A lysine projecting from a loop of the copper chaperone PCu(A)C, from Alphaproteobacteria, was the most distinctive residue of the site examined here. It lay at one edge of a surface that also included a glycine-rich loop and a set of methionine-bearing strands.

The target sequence was: MRLHAVPAALLALGLAATSPAHAHDYKAGPLKIGHPWSRATPGGARVAAGYLTVTNTGTEPDRLTGGAIEAAGRGELHTMSMEGGVMKMAPLADGLAIPPGQTVTLAPSGHHLMFLDLTTPLKKGERVKGTLRFERAGTVPVEFAVESLAAKAPETRSEKGPEAHDHGGHDHGH

The starting design, a three-helix minibinder of 71 residues, was: QSEAQQLAEADMFLKDDMKFEAKKGNLKELRIIKKALEEALAFLKEQGDKEGFNVFYKRYKEVKKIIKKLQ

The lysine, Lys152, formed salt bridges with the binder's Glu3 and Asp49. Helix 1 of the binder ran across the target's strands, helix 2 reached from target Pro42 to Leu149 and Ala150, and helix 3 met the latter pair through Phe56. All structures were computed, and the shifts in binding reflect how a predictive model judged each interface, with nothing measured. Each candidate was built on and compared with the current lead, initially the starting design.

The first candidate, D49Y, ranked far worse. Asp49, in a binder loop, had paired its carboxylate with target Lys152, whereas tyrosine offered a bulky, neutral ring. The variant could not be placed on the target with confidence, so the missing charge pair was a plausible cause only.

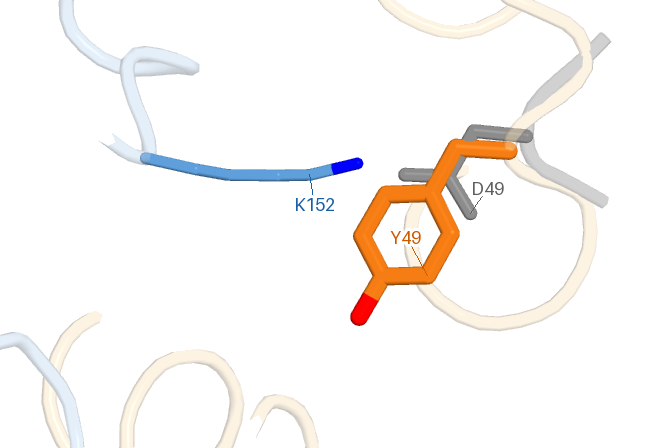
D49Y laid onto the earlier design's pose beside target Lys152, with the old side chain in gray, the new one in orange and the target in blue. Each close-up shows one of several predicted models, with close polar atoms joined by dashes; the discussion ignores those that don't recur across predictions.

With E29Y, predicted binding was essentially unchanged. Glu29 on helix 2 had rested against target Gly43, and the tyrosine spread over Pro42, Gly43 and Gly44 and hydrogen-bonded to the backbone of Ala45. Binder Glu9 also gained a salt bridge to target Arg39. Why these additions brought no benefit was unclear, and the change was not kept.

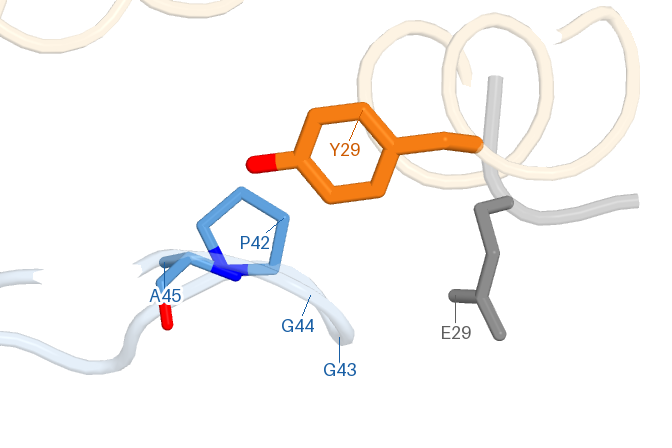
E29Y with target Pro42, Gly43, Gly44 and Ala45.

Q6R sharply reduced predicted binding. Gln6 on helix 1 had lain against target Lys152 while its backbone hydrogen-bonded to target Arg39. A longer, positively charged side chain may have been unwelcome between these basic residues, although no reliable arrangement of the complex emerged to show it.

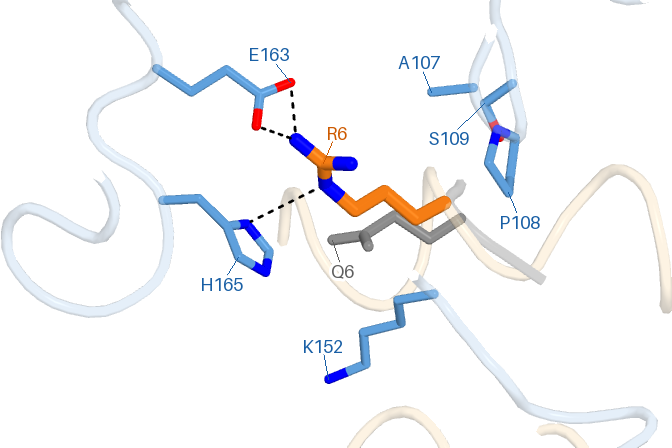
Q6R among target residues including Pro108, Ser109 and Lys152.

The next candidate carried D49W and ranked far below the starting design. Like tyrosine, tryptophan left the binder's placement uncertain. Both results were consistent with a need for a small, acidic side chain opposite target Lys152, though neither separated lost charge from added bulk.

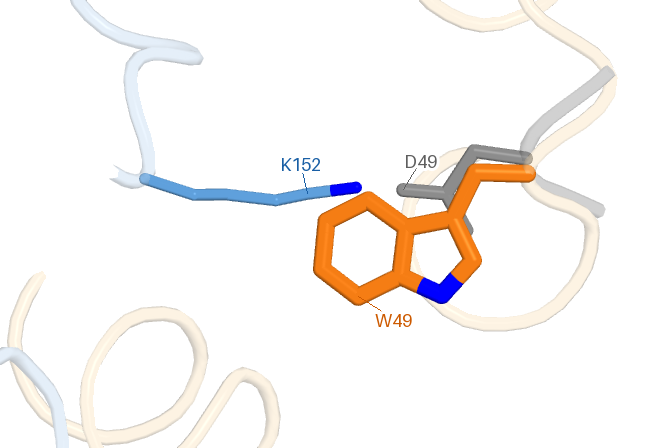
D49W laid onto the earlier design's pose, with target Lys152.

E21Y greatly improved predicted binding. Glu21 on helix 1 had only grazed target Gly44, whereas the tyrosine lay against it and hydrogen-bonded to its backbone. Glycine leaves the main chain exposed, which probably suited a flat ring tipped with a hydroxyl. Binder Glu9 also shifted, giving up hydrogen bonds to target Tyr51 and His112 for contacts with Met89, Pro108 and the Ser109 backbone. This candidate became the current lead.

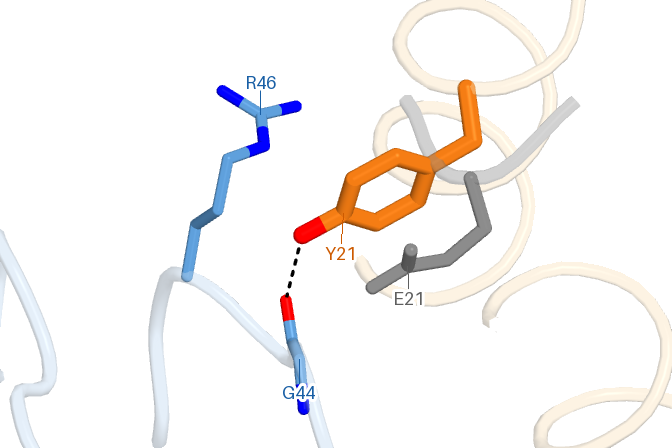
E21Y beside target Gly44 and Arg46.

The pair F13I+F43M ranked worse than the new lead. Phe13 on helix 1 had covered a hydrophobic patch formed by target Val47, Ala48, Ala49, Met89 and Met114, of which isoleucine reached only Val47. On helix 2, Met43 kept the former phenylalanine's contact with target Ser148 but lost Ala150. Binder Ala8 newly touched target Met87, yet thinner packing at either changed position could have accounted for the decline.

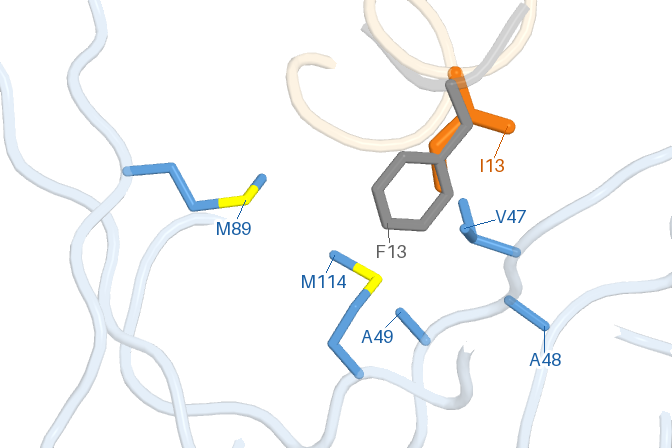
F13I against target Val47, Ala48, Ala49, Met89 and Met114.

When F13L was made alone, predicted binding fell steeply. Leucine likewise reached only target Val47, and elsewhere binder Ala36 parted from target Pro42, and binder Glu9 from target Pro108 and Ser109. Hydrophobicity by itself seemed insufficient here, since spanning the patch apparently took the breadth of an aromatic ring.

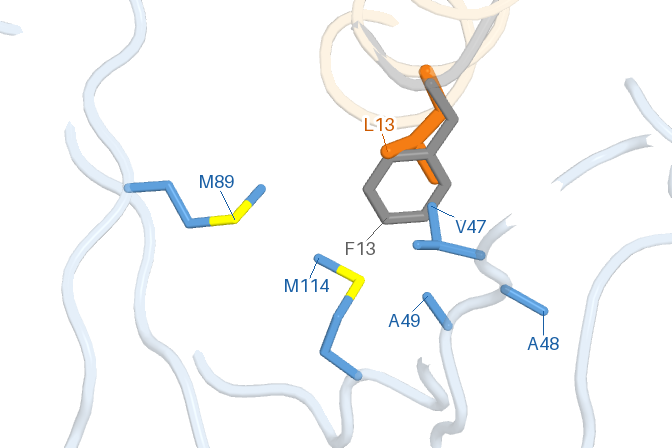
F13L with target Val47, Ala48, Ala49, Met89 and Met114.

E3Q, near the start of helix 1, ranked far worse. Glutamine is about the size of glutamate but uncharged, and the salt bridge and packing with target Lys152 dwindled to a marginal contact. This pointed to the charge as the useful feature, although binder Glu9 also swung back to target Tyr51 and His112.

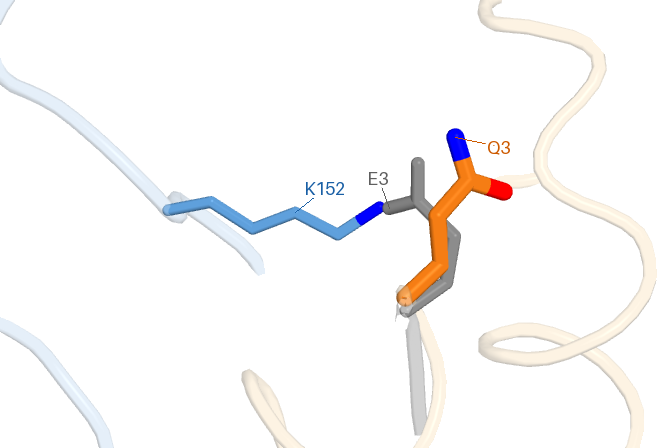
E3Q next to target Lys152.

For E3D+Q6E, predicted binding was much reduced. Asp3 preserved the salt bridge with target Lys152, and Glu6 kept both its packing on that lysine and its backbone hydrogen bond to target Arg39. Apart from another return of binder Glu9 to target Tyr51 and His112, little moved, and the contacts did not explain the loss.

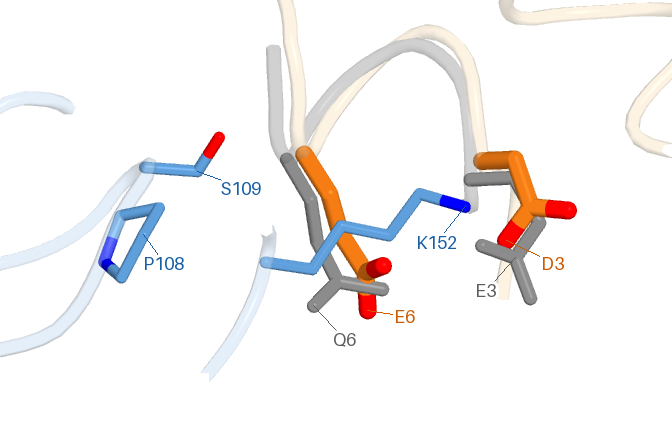
E3D+Q6E with target Pro108, Ser109 and Lys152.

Q6Y+F13M ranked far behind the current lead. Tyr6 retained the backbone bond to target Arg39 and touched Ala151 as well as Lys152, but that lysine lost its salt bridge with binder Glu3 and its packing with binder Leu7. Met13 reached target Val47, Ala48 and Met114 while missing Ala49 and Met89. The disturbed lysine, the incompletely covered patch or both may have been responsible.

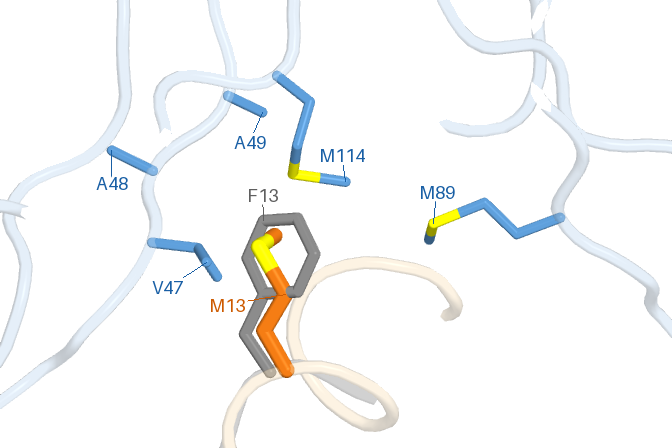
F13M facing target Val47, Ala48, Ala49, Met89 and Met114.

D17Y brought a large reduction in predicted binding. In the current lead, Asp17 on helix 1 formed a salt bridge with target Arg46, at the end of the glycine-rich loop. Tyrosine could not supply that charge, which may explain the result, but the modelled complex was too uncertain for its contacts to be read.

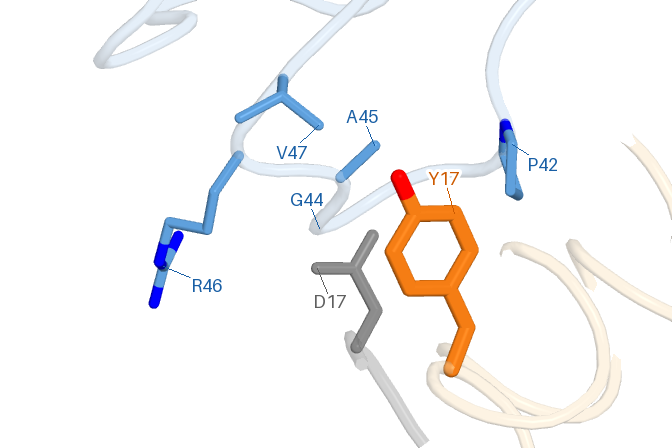
D17Y alongside target Pro42, Gly44, Ala45, Arg46 and Val47.

The candidate bearing F43E ranked far better. The phenylalanine on helix 2 had leaned on target Ser148 and Ala150, and glutamate kept the Ala150 contact while hydrogen-bonding to Ser148. A carboxylate probably matched the serine hydroxyl better than a nonpolar ring had. Binder Gln6 also gained a hydrogen bond to the backbone of target Ala153, and binder Glu9 left target Met89, Pro108 and Ser109 for Tyr51. The current lead now carried E21Y+F43E.

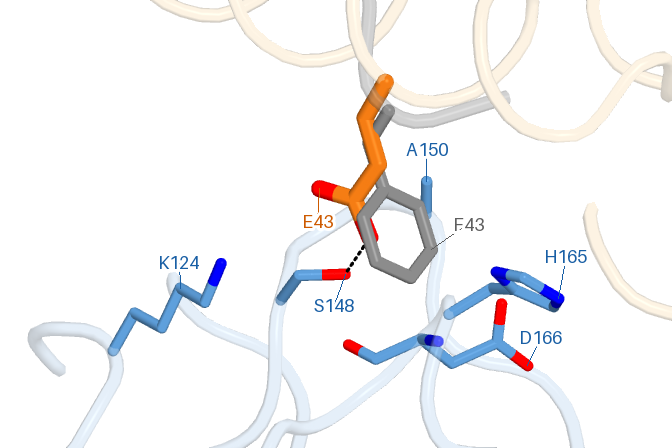
F43E among target residues including Lys124, Ser148 and Ala150.

Predicted binding was reduced by F56L. Phe56 had extended from helix 3 to target Leu149, whereas leucine made no lasting contact with the target. The smaller side chain was presumably too short to bridge the gap.

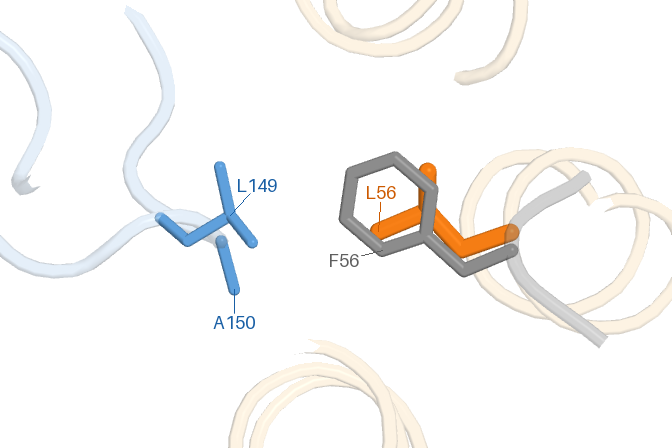
F56L with target Leu149 and Ala150.

A36I ranked far worse. Ala36 on helix 2 had touched target Pro42, and isoleucine added the target's Ala40, Thr41 and Leu149. Binder Glu29 gained a hydrogen bond to the backbone of target Gly44, and binder Glu43 a salt bridge to target Lys124. These gains did not account for the outcome, though a branched side chain may have crowded a space better fitted to a methyl group.

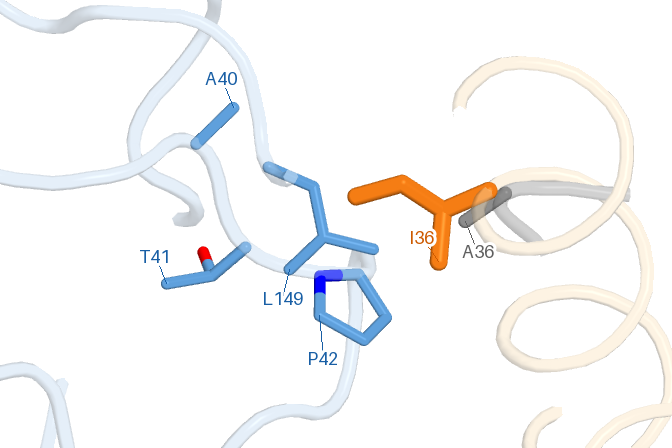
A36I beside target Ala40, Thr41, Pro42 and Leu149.

With F56S, predicted binding dropped greatly. Serine, like leucine, failed to reach target Leu149, and binder Ile33 also lost target Pro42. New contacts from binder Gln5 and Ala8 to target Met82 and Met87 did not compensate. The steeper decline with a small polar residue suggested that both size and hydrophobicity mattered at this position.

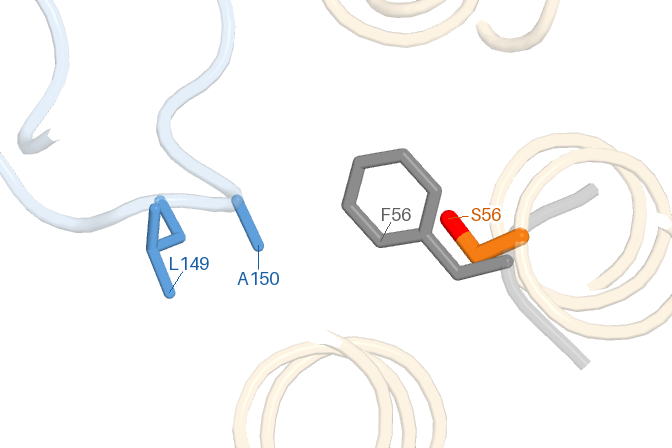
F56S opposite target Leu149 and Ala150.

E43H placed the candidate far below the current lead. Histidine kept neither the hydrogen bond to target Ser148 nor the packing on Ala150. Hydrogen bonds from binder Gln6 to target Ala153 and from binder Gln47 to target Lys152 also disappeared, despite some new packing elsewhere. Polarity alone was apparently no substitute for glutamate's flexible reach and charge.

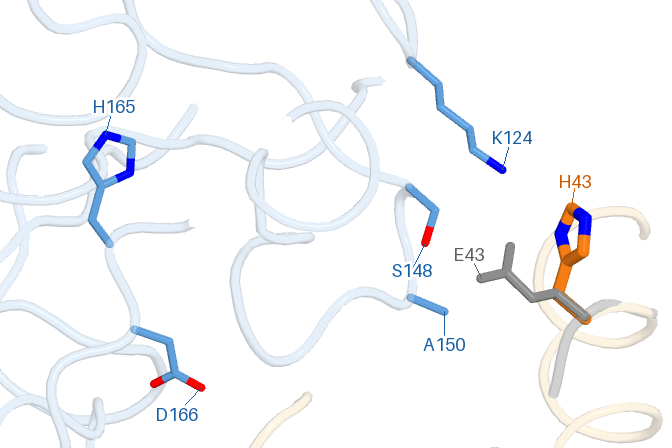
E43H with target residues including Lys124, Ser148 and Ala150.

E9Y strongly reduced predicted binding. Glu9 on helix 1 had hydrogen-bonded to target Tyr51 and His112 and packed against both, as well as Met80. Tyrosine retained only Met80, while binder Gln5 lost its backbone bond to target Ser109 and binder Met12 lost target Met80. The rigid ring may have been too large to settle among these strand residues.

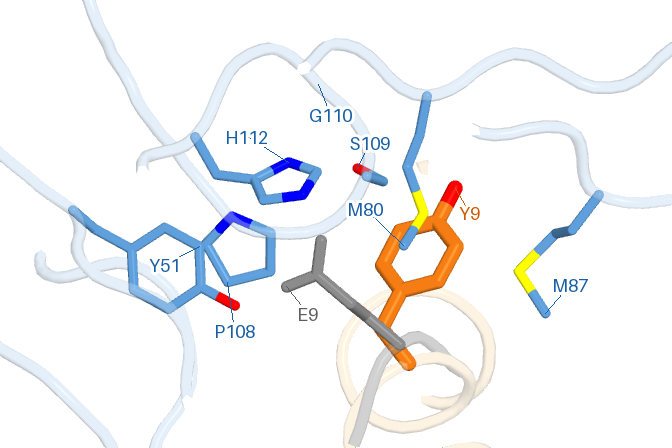
E9Y among target residues including Tyr51, Met80 and His112.

E9L+I32S ranked better and became the current lead. Leu9 gave up the glutamate's hydrogen bonds but, unlike tyrosine, packed on both target Met80 and His112. On helix 2, Ser32 exchanged the isoleucine's packing on target Pro42 and Gly43 for a hydrogen bond to the Gly43 backbone, and binder Glu29 bonded to the backbone of target Gly44. Binder Gln5 and Met12 lost the same contacts as with E9Y, so those losses alone were unlikely to explain that earlier result. A compact hydrophobic residue on the strands and closer hydrogen bonding to the loop were both plausible benefits, but neither change was tested alone.

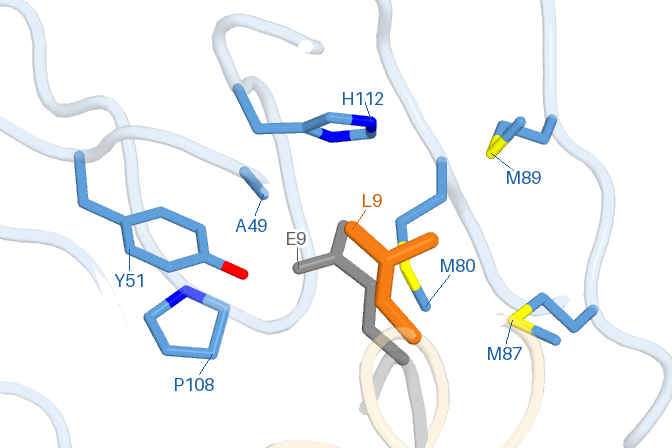
E9L among target residues including Tyr51, Met80 and His112.

This candidate, carrying E9L+E21Y+I32S+F43E, was the best overall and ranked far better than the starting design, with a confidently predicted interface.

Its sequence was: QSEAQQLALADMFLKDDMKFYAKKGNLKELRSIKKALEEALAELKEQGDKEGFNVFYKRYKEVKKIIKKLQ

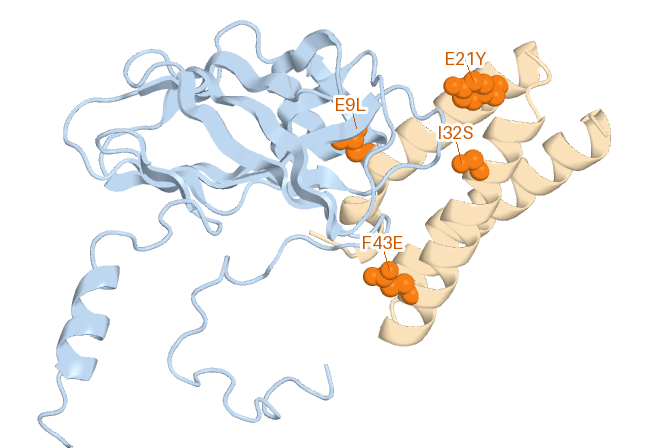
The whole final complex, with the target in pale blue, the binder in pale orange and the side chains of E9L+E21Y+I32S+F43E as orange spheres.

Taken together, the predictions favored a binder with aromatic side chains on the target's hydrophobic surfaces and acidic ones at the polar margins. Binder Phe13 covered the strand patch around target Val47 and Met114, binder Phe56 reached target Leu149, and every candidate with a smaller residue at either position ranked worse. Binder Asp17 and Asp49 paired with target Arg46 and Lys152, and binder Glu43 hydrogen-bonded to target Ser148. Near the lysine, the binder's Gln6 was best left in place, as was Glu3, although its salt bridge was absent from the final model.

Along the glycine-rich loop, the favored design hydrogen-bonded to the target's exposed backbone, through Tyr21 and also through Ser32, which was supported only jointly with Leu9 on the strands. The predictions disfavored aromatic rings in place of the acids at binder positions 9, 17 and 49, histidine at 43, arginine at 6, and isoleucine in place of the small Ala36. Additional contacts did not by themselves raise a candidate's rank, and what appeared to matter was how well each side chain's size and chemistry matched the surface it faced.